The target is Carrier domain-containing protein: MSARLRIIAAMKQIAEEQKVKLPPLADDLTLNETGFDSLAFAILVARLEDDLGVDPFTLAEDAVFPHTVGDFIRAYENVPA

The starting binder is a nanobody, numbered sequentially along its chain: EVQLVESGGGLVQPGGSLRLSCAASGFRSFSSSAIGWVRRAPGKGEELVAYIIVSNGKTWYADSVKGRFTISADISKNTAYLQMNSLRVEDTAVYYCARVIQLFPDQLLYAYWGQGTLVTVSS

Structure prediction before any mutation:
């Protein structure tokens, strides 16, 4: 299963667990529009690190922050295996 | 799987010292990570004590511990350390290490909490 499909599946699963009604997860949907709170995002990043083996959002001085779902997904896709 | 395991806690008298260890496993790149220590005293909320950005060695300390605690990292061992000197009774807490994550400019998130290591400072 592609990283993109795994990320979308994880977001849907966490939304169900946290009782968040997700809009369609198009690439141009902003992270704020997902309805996720800080707890939901922390769970998501942790599960994706366990599943995919990468952590693109570790704290850094020169970080580029994702704005959209597409940005979030690309951060995982652009990390070398 | 990604794991952080804390160790080094114990019973110590005021004025004493302890060194806590936070051993990382399953990380793709420890050298590009940020590791923090958070403590929880009985009946109190969580307090971020310190963090280190491993790639450049930048550190941050809470005012309550500044000048007494030093956070460091050893990339060759995938381990972060918290050297705690001049310990006080109010430093008594369970200490957790965590990955420090940031998705938004003004908010830190914490992942991979271990079971913690108890530090008791008592005369």
């Amino acid at each position: 299963m592609s990283a993109r499909l795994r990320i979308i599946a994880a977001m849907k699963q966490i939304a169900e667990e946290q009782k968040v009604k997700l809009p369609p997860l198009a690439d141009d949907l902003t992270l704020n529009e997902t309805g996720f709170d800080s707890l939901a995002f922390a769970i998501l990043v942790a599960r994706l690190e366990d599943d995919l083996g990468v952590d693109p959002f570790t704290l850094a001085e020169d970080a580029v922050f994702p704005h959209t779902v597409g940005d979030f997904i690309r951060a995982y896709e652009n990390v070398p295996a | 799987e990604v794991q952080l395991v804390e160790s080094g806690g114990g019973l110590v008298q005021p004025g004493g010292s302890l060194r806590l260890s936070c051993a990382a496993s399953g990380f793709r790149s420890f050298s590009s990570s940020a590791i923090g220590w958070v403590r929880r005293a009985p009946g109190k909320g969580e307090e971020l004590v310190a963090y280190i950005i491993v790639s450049n060695g930048k550190t941050w300390y809470a005012d309550s511990v500044k000048g007494r605690f030093t956070i460091s990292a050893d990339i060759s061992k995938n381990t972060a350390y918290l050297q705690m000197n001049s310990l006080r009774v109010e430093d008594t807490a369970v200490y957790y290490c965590a990955r420090v994550i940031q998705l938004f400019p003004d908010q830190l998130l914490y992942a991979y909490w271990g079971q913690g290591t108890l530090v008791t400072v008592s005369s």

All structures and binding effects described here are computed predictions, not measurements.

Up, down or flat: how does the nanobody double mutant Ser33→Leu and Val100→Trp affect predicted binding? Down. In the starting design, Ser33 in CDR1 only grazes target Thr58, while Val100 in CDR3 rests against target Leu59 and uses its backbone to hydrogen-bond with both of those target residues. The mutant cannot be placed on the target with confidence, so its contacts are unknown. A bulky tryptophan may crowd a spot where the two backbones need to lie close, but the leucine could share the blame. The starting design remains the running best.

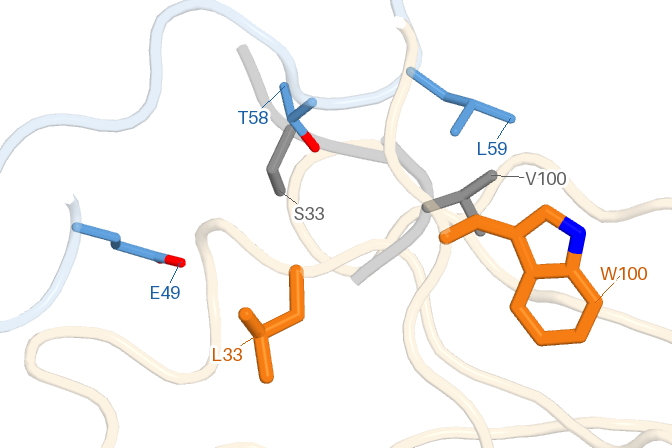
Binder substitutions Val100→Trp and Ser33→Leu, with old side chains in gray, new ones in orange, and target Glu49, Thr58 and Leu59 in blue. Throughout, dashed lines are the polar contacts of just the one model drawn; the text goes by what most predictions agree on, which may be fewer bonds.

What is the predicted verdict on Ser33→His? Neutral. Histidine reaches farther than serine, lying against target Glu49 and Asp55 and hydrogen-bonding to both, and binder Ser32 gains a backbone hydrogen bond to target Thr58. Meanwhile, binder Asn56 and Lys58 lose contacts with target Glu61, and the backbone bond between binder Val100 and target Leu59 disappears. The gains and losses may cancel, and the substitution is not kept.

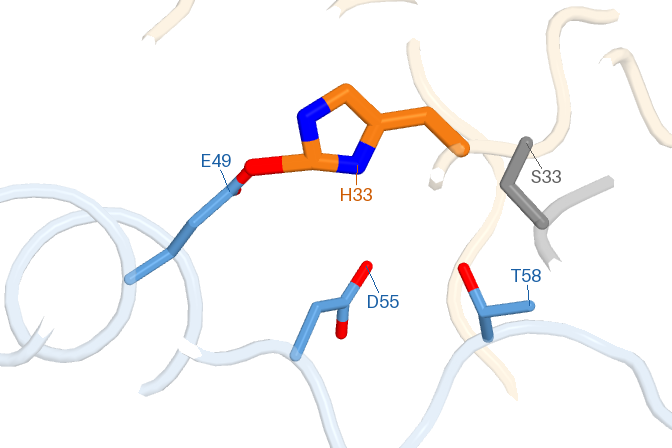
Binder Ser33→His with target Glu49, Asp55 and Thr58.

Suppose Ser33→Tyr and Tyr110→Phe were both present. Would the nanobody be predicted to bind more poorly? No, about as well as before. Tyr33 lies against target Glu49 and hydrogen-bonds to it, while binder Asn56 loses its bond to target Glu61. In CDR3, position 110 only brushes target Ala42 with or without its hydroxyl, so little seems to be at stake there. Neither substitution is carried forward.

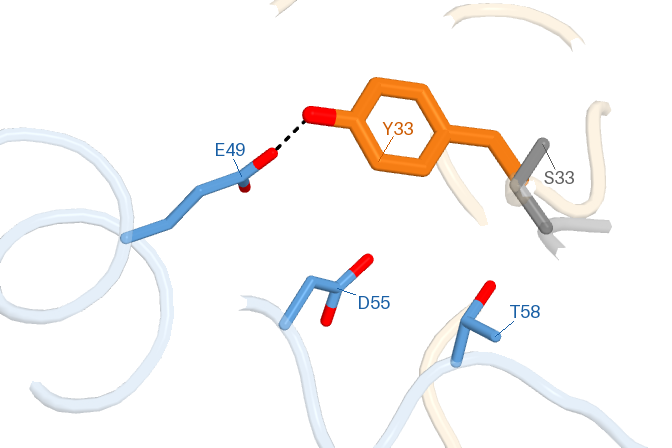
Binder Ser33→Tyr with target Glu49, Asp55 and Thr58.

Does Arg28→Thr send predicted binding up or down, or leave it flat? Flat. This CDR1 arginine rests on target Gly53 and Val54, and the shorter threonine reaches only Gly53. The arginine forms no salt bridge with the target, which may explain why its charge is dispensable. With nothing gained, the running best keeps Arg28.

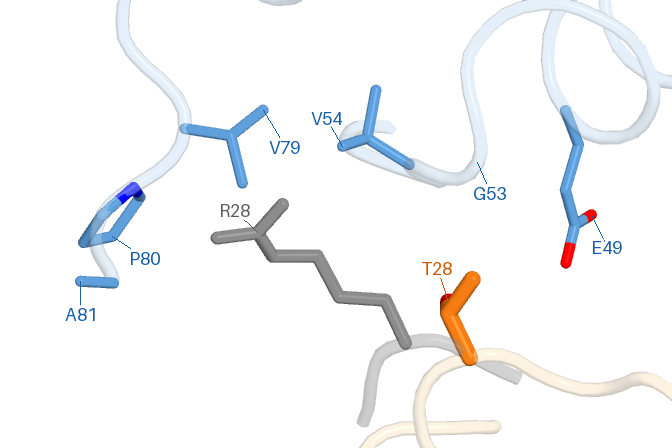
Binder Arg28→Thr with target residues including Gly53, Val54 and Pro80.

How does the prediction judge Ser33→Ala? Neutral. Serine's faint contact with target Thr58 gives way to no consistent contact at all. Elsewhere, binder Asn56 loses its hydrogen bond to target Glu61, binder Val100 its backbone bond to target Leu59, and binder Ile101 its contact with target Phe57. The contacts do not explain why these losses cost so little, but the serine hydroxyl appears unnecessary. The running best is unchanged.

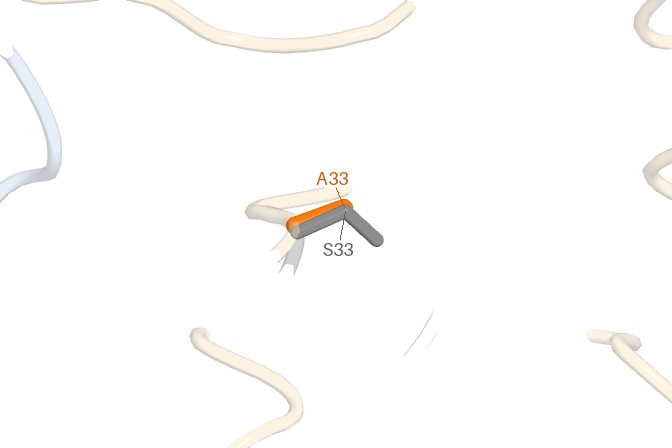
Binder Ser33→Ala, with the old binder laid onto the new pose and no target residue near enough to draw.

If Ser33→Thr and Lys58→His were made together, would a poorer binder be expected? No, one about as good. Thr33 only skims target Asp55 and Thr58. In CDR2, His58 stays against target Glu61 but replaces lysine's salt bridge with a hydrogen bond, which suggests that a polar partner may be enough there. Binder Arg99 gains contacts with target Thr58 while losing its salt bridge to target Glu49 and its packing against target Asp55, and binder Asn56 again lets go of target Glu61. The pair is not kept.

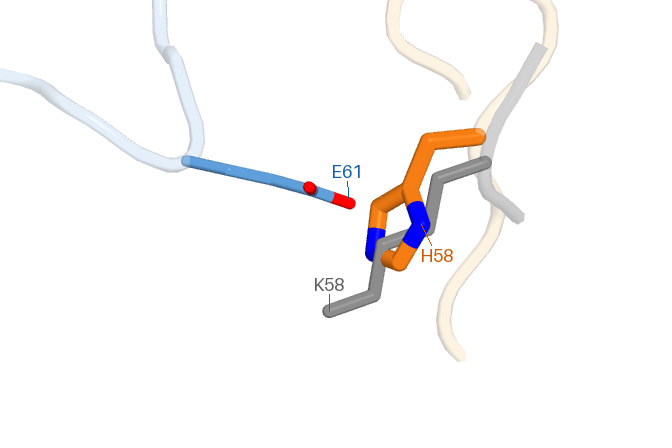
Binder Lys58→His with target Glu61.

Up, down or flat: where does Leu103→Ile take modelled binding? Flat. Leu103 in CDR3 sits among three aromatic rings of the target, Phe41, Phe57 and Phe72. Isoleucine keeps the first two and touches target Pro66 in place of the third. It has the same size and nonpolar character as leucine, so this hydrophobic pocket seems to tolerate a change in branching. Leu103 stays in the running best.

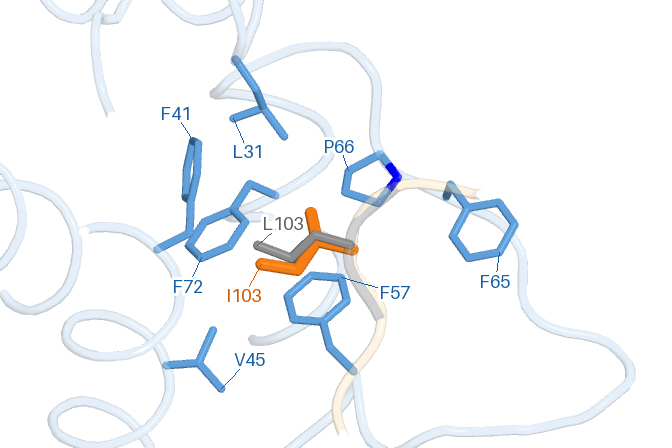
Binder Leu103→Ile with target residues including Phe41, Phe57, Pro66 and Phe72.

What is the computed verdict on Leu103→Tyr? Strongly detrimental. Where leucine nestles among the target's phenylalanines, the tyrosine mutant has no reliable bound arrangement to inspect. A plausible reading is that the rigid ring is too large for the space, or that its hydroxyl would be buried without a hydrogen-bonding partner. The substitution is dropped.

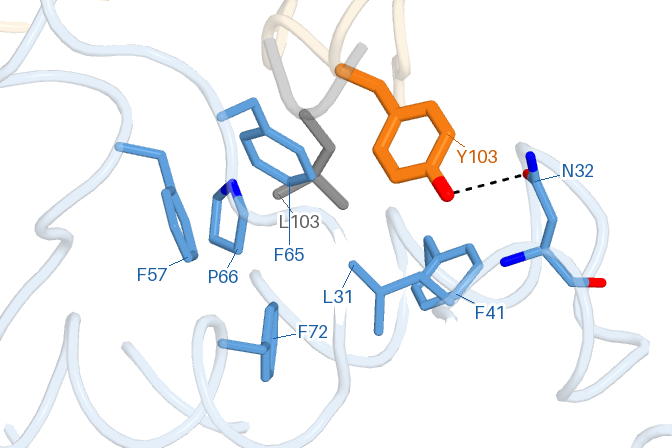
Binder Leu103→Tyr with target residues including Phe41, Phe57, Phe65 and Phe72.

Suppose the nanobody carried Phe104→Leu. Would it be a poorer binder in the prediction? Yes, a poorer one. Phe104 extends the hydrophobic contact of CDR3 across target Leu31 and Phe41. The mutant's position on the target is uncertain, but a smaller side chain without a flat aromatic face probably covers this surface less well. The running best retains phenylalanine.

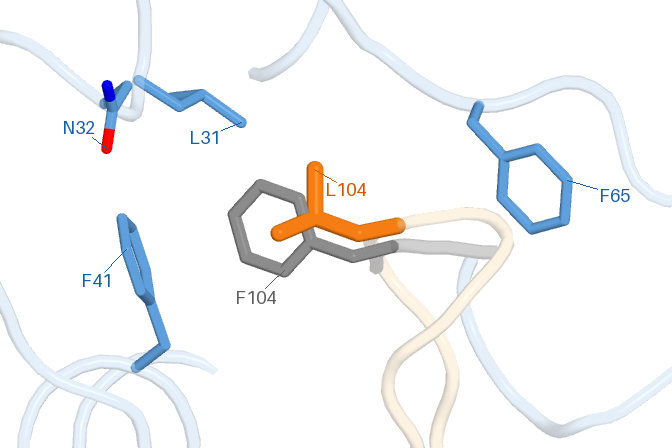
Binder Phe104→Leu with target Leu31, Asn32, Phe41 and Phe65.

Is predicted binding up, down or flat with Leu103→Ala? Down, by a large margin. No trustworthy complex emerges, although alanine's single methyl group would presumably leave a gap where leucine meets target Phe41, Phe57 and Phe72. Taken with the isoleucine and tyrosine mutants, this suggests that the pocket needs a nonpolar side chain close to leucine in size. Leu103 stays.

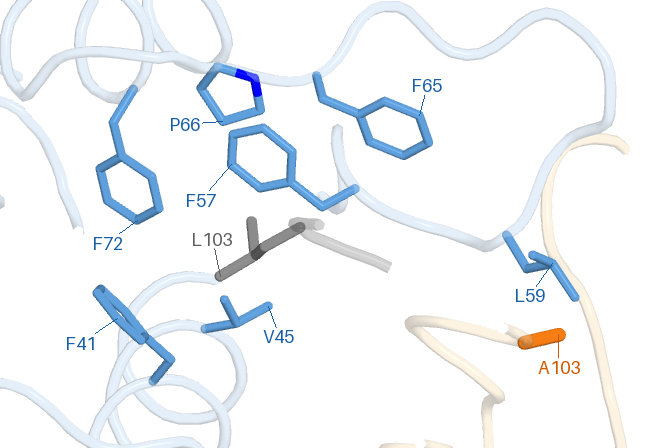
Binder Leu103→Ala, laid onto the earlier design's pose, with target residues including Phe41, Phe57 and Phe72.

What verdict does the prediction give Ile101→Val? Beneficial. Both side chains sit in CDR3 against target Val45 and Phe57, a nonpolar patch that suits either one. Valine is one carbon smaller and might fit more easily, but the unchanged contacts do not explain the gain. The Val101 mutant becomes the running best.

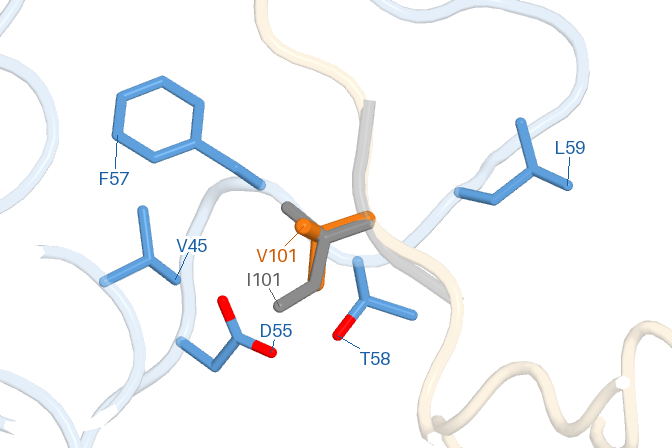
Binder Ile101→Val with target residues including Val45, Phe57 and Thr58.

Suppose Ser32→Met and Tyr112→His were added. Would the expected result be a poorer binder? No, a better one. Position 32 in CDR1 only grazes target Thr58, before and after. In CDR3, His112 preserves tyrosine's contact with target Ala46 and the hydrogen bond to its backbone, and also bonds to target Glu49. Binder Val2 settles against target Glu49 and makes a backbone hydrogen bond to target Asp50. These additions restore contacts seen in the starting design but missing from the Val101 mutant. A compact polar ring may suit this acidic stretch of helix, though neither substitution is tested alone. Both join the running best.

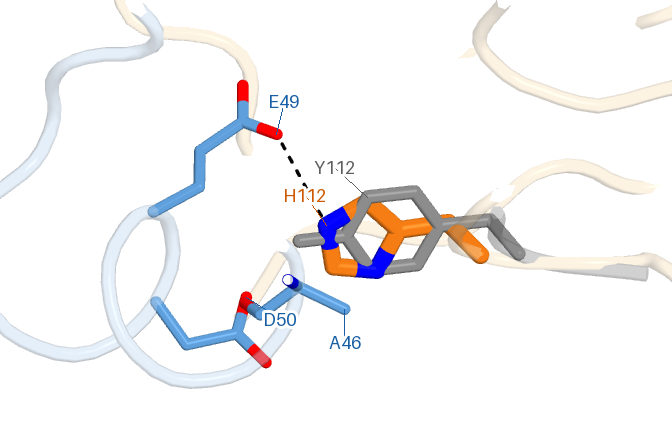
Binder Tyr112→His with target Ala46, Glu49 and Asp50.

Up, down or flat: what does Ala111→Leu do to computed binding? Down. This CDR3 alanine touches target Ala46, and leucine spreads farther along the same helix to Ala42 and Val45. However, binder Ala34 loses its backbone hydrogen bond to target Thr58. The extra bulk may shift the nanobody enough to disturb another part of the interface, so more local contact need not mean a better fit. Ala111 is retained.

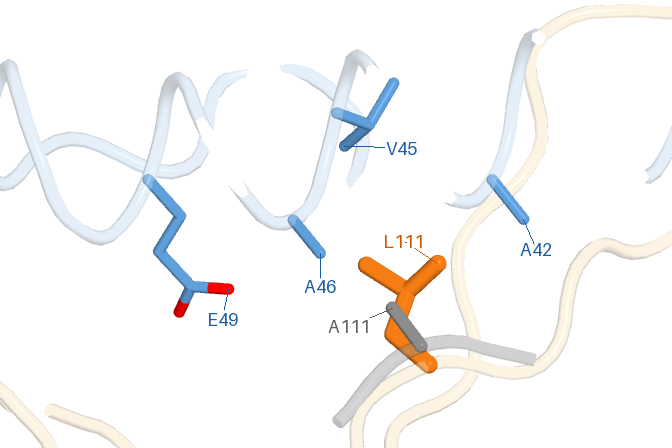
Binder Ala111→Leu with target Ala42, Val45, Ala46 and Glu49.

And the predicted verdict on the reversal, Val101→Ile? Neutral. Either residue again lies against target Val45 and Phe57, while binder Arg28 trades its packing on target Gly53 for a hydrogen bond to the backbone of target Pro80. Valine's earlier advantage does not show now that Met32 and His112 are present, so it may be modest or depend on the surrounding sequence. The running best keeps Val101.

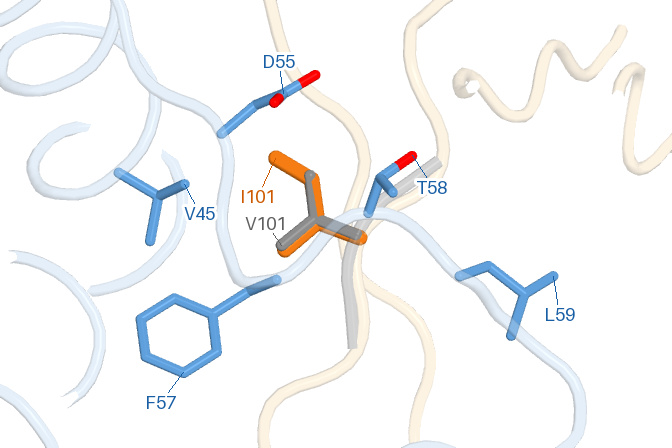
Binder Val101→Ile with target residues including Val45, Phe57 and Thr58.

With Asn56→Ser and Phe104→Leu both present, would the nanobody be a poorer predicted binder? Yes, it would. In CDR2, the shorter Ser56 scarcely reaches target Glu61, and asparagine's hydrogen bond is lost. Leu104 gives up target Leu31 and Phe41 and only brushes target Phe65. Elsewhere, binder Arg28 moves from target Gly53 to Ala81, and binder Glu1 meets target Asp50. Phe104→Leu is the likelier cause, since it is detrimental alone in the starting design, whereas several neutral mutants lose the Asn56 bond. Neither substitution is kept.

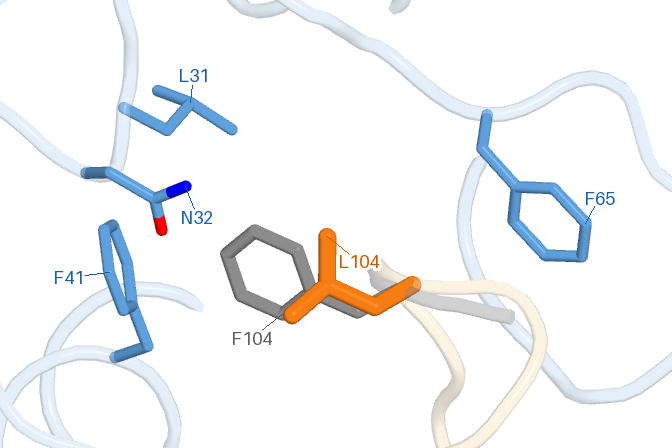
Binder Phe104→Leu with target Leu31, Asn32, Phe41 and Phe65.

Does modelled binding go up, go down or stay flat with Arg99→Lys? Up. At the base of CDR3, arginine lies against target Glu49 and Asp55 and forms salt bridges with both. Lysine keeps both bridges but packs only against Glu49. Its compact charged tip may fit between the acids more easily than arginine's broad one, although no new contact accounts for the improvement. Lys99 enters the running best.

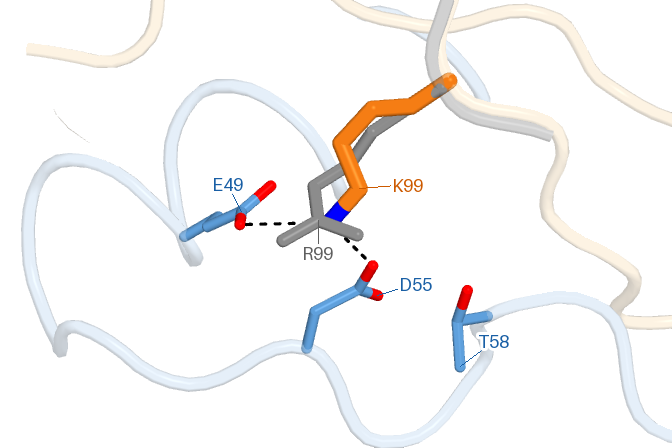
Binder Arg99→Lys with target Glu49, Asp55 and Thr58.

The best design overall combines Ser32→Met, Arg99→Lys, Ile101→Val and Tyr112→His. It is predicted to bind far better than the starting nanobody, and its interface is modelled with confidence.

Its sequence is: EVQLVESGGGLVQPGGSLRLSCAASGFRSFSMSAIGWVRRAPGKGEELVAYIIVSNGKTWYADSVKGRFTISADISKNTAYLQMNSLRVEDTAVYYCAKVVQLFPDQLLYAHWGQGTLVTVSS

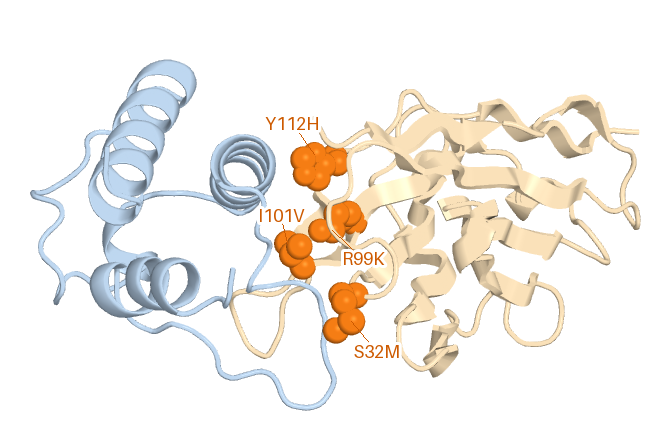
The whole final complex, with the target in pale blue, the binder in pale orange, and side chains that differ from the start as orange spheres.

For this target, the predictions favor a hydrophobic CDR3 that fits closely against the exposed phenylalanines. Binder position 103 does best with leucine or isoleucine against target Phe41 and Phe57, and position 104 prefers phenylalanine to leucine over target Leu31 and Phe41. Valine at binder position 101 does at least as well as isoleucine. On either side of it, Val100 and Gln102 pair their backbones with those of target Leu59 and Phe57.

Around that core, the predictions favor positive or polar partners for the target's acids. Lysine at binder position 99 bridges target Glu49 and Asp55, and His112, favored in combination with Met32, also bonds to target Glu49. Binder Asn56 and Lys58 meet target Glu61, though these contacts appear more negotiable, and binder positions 28, 33 and 110 tolerate the changes made in the neutral mutants.

The predictions weigh most heavily against alanine or tyrosine at binder position 103. They also disfavor leucine at 104 or 111, and the bulky pairing of Leu33 with Trp100.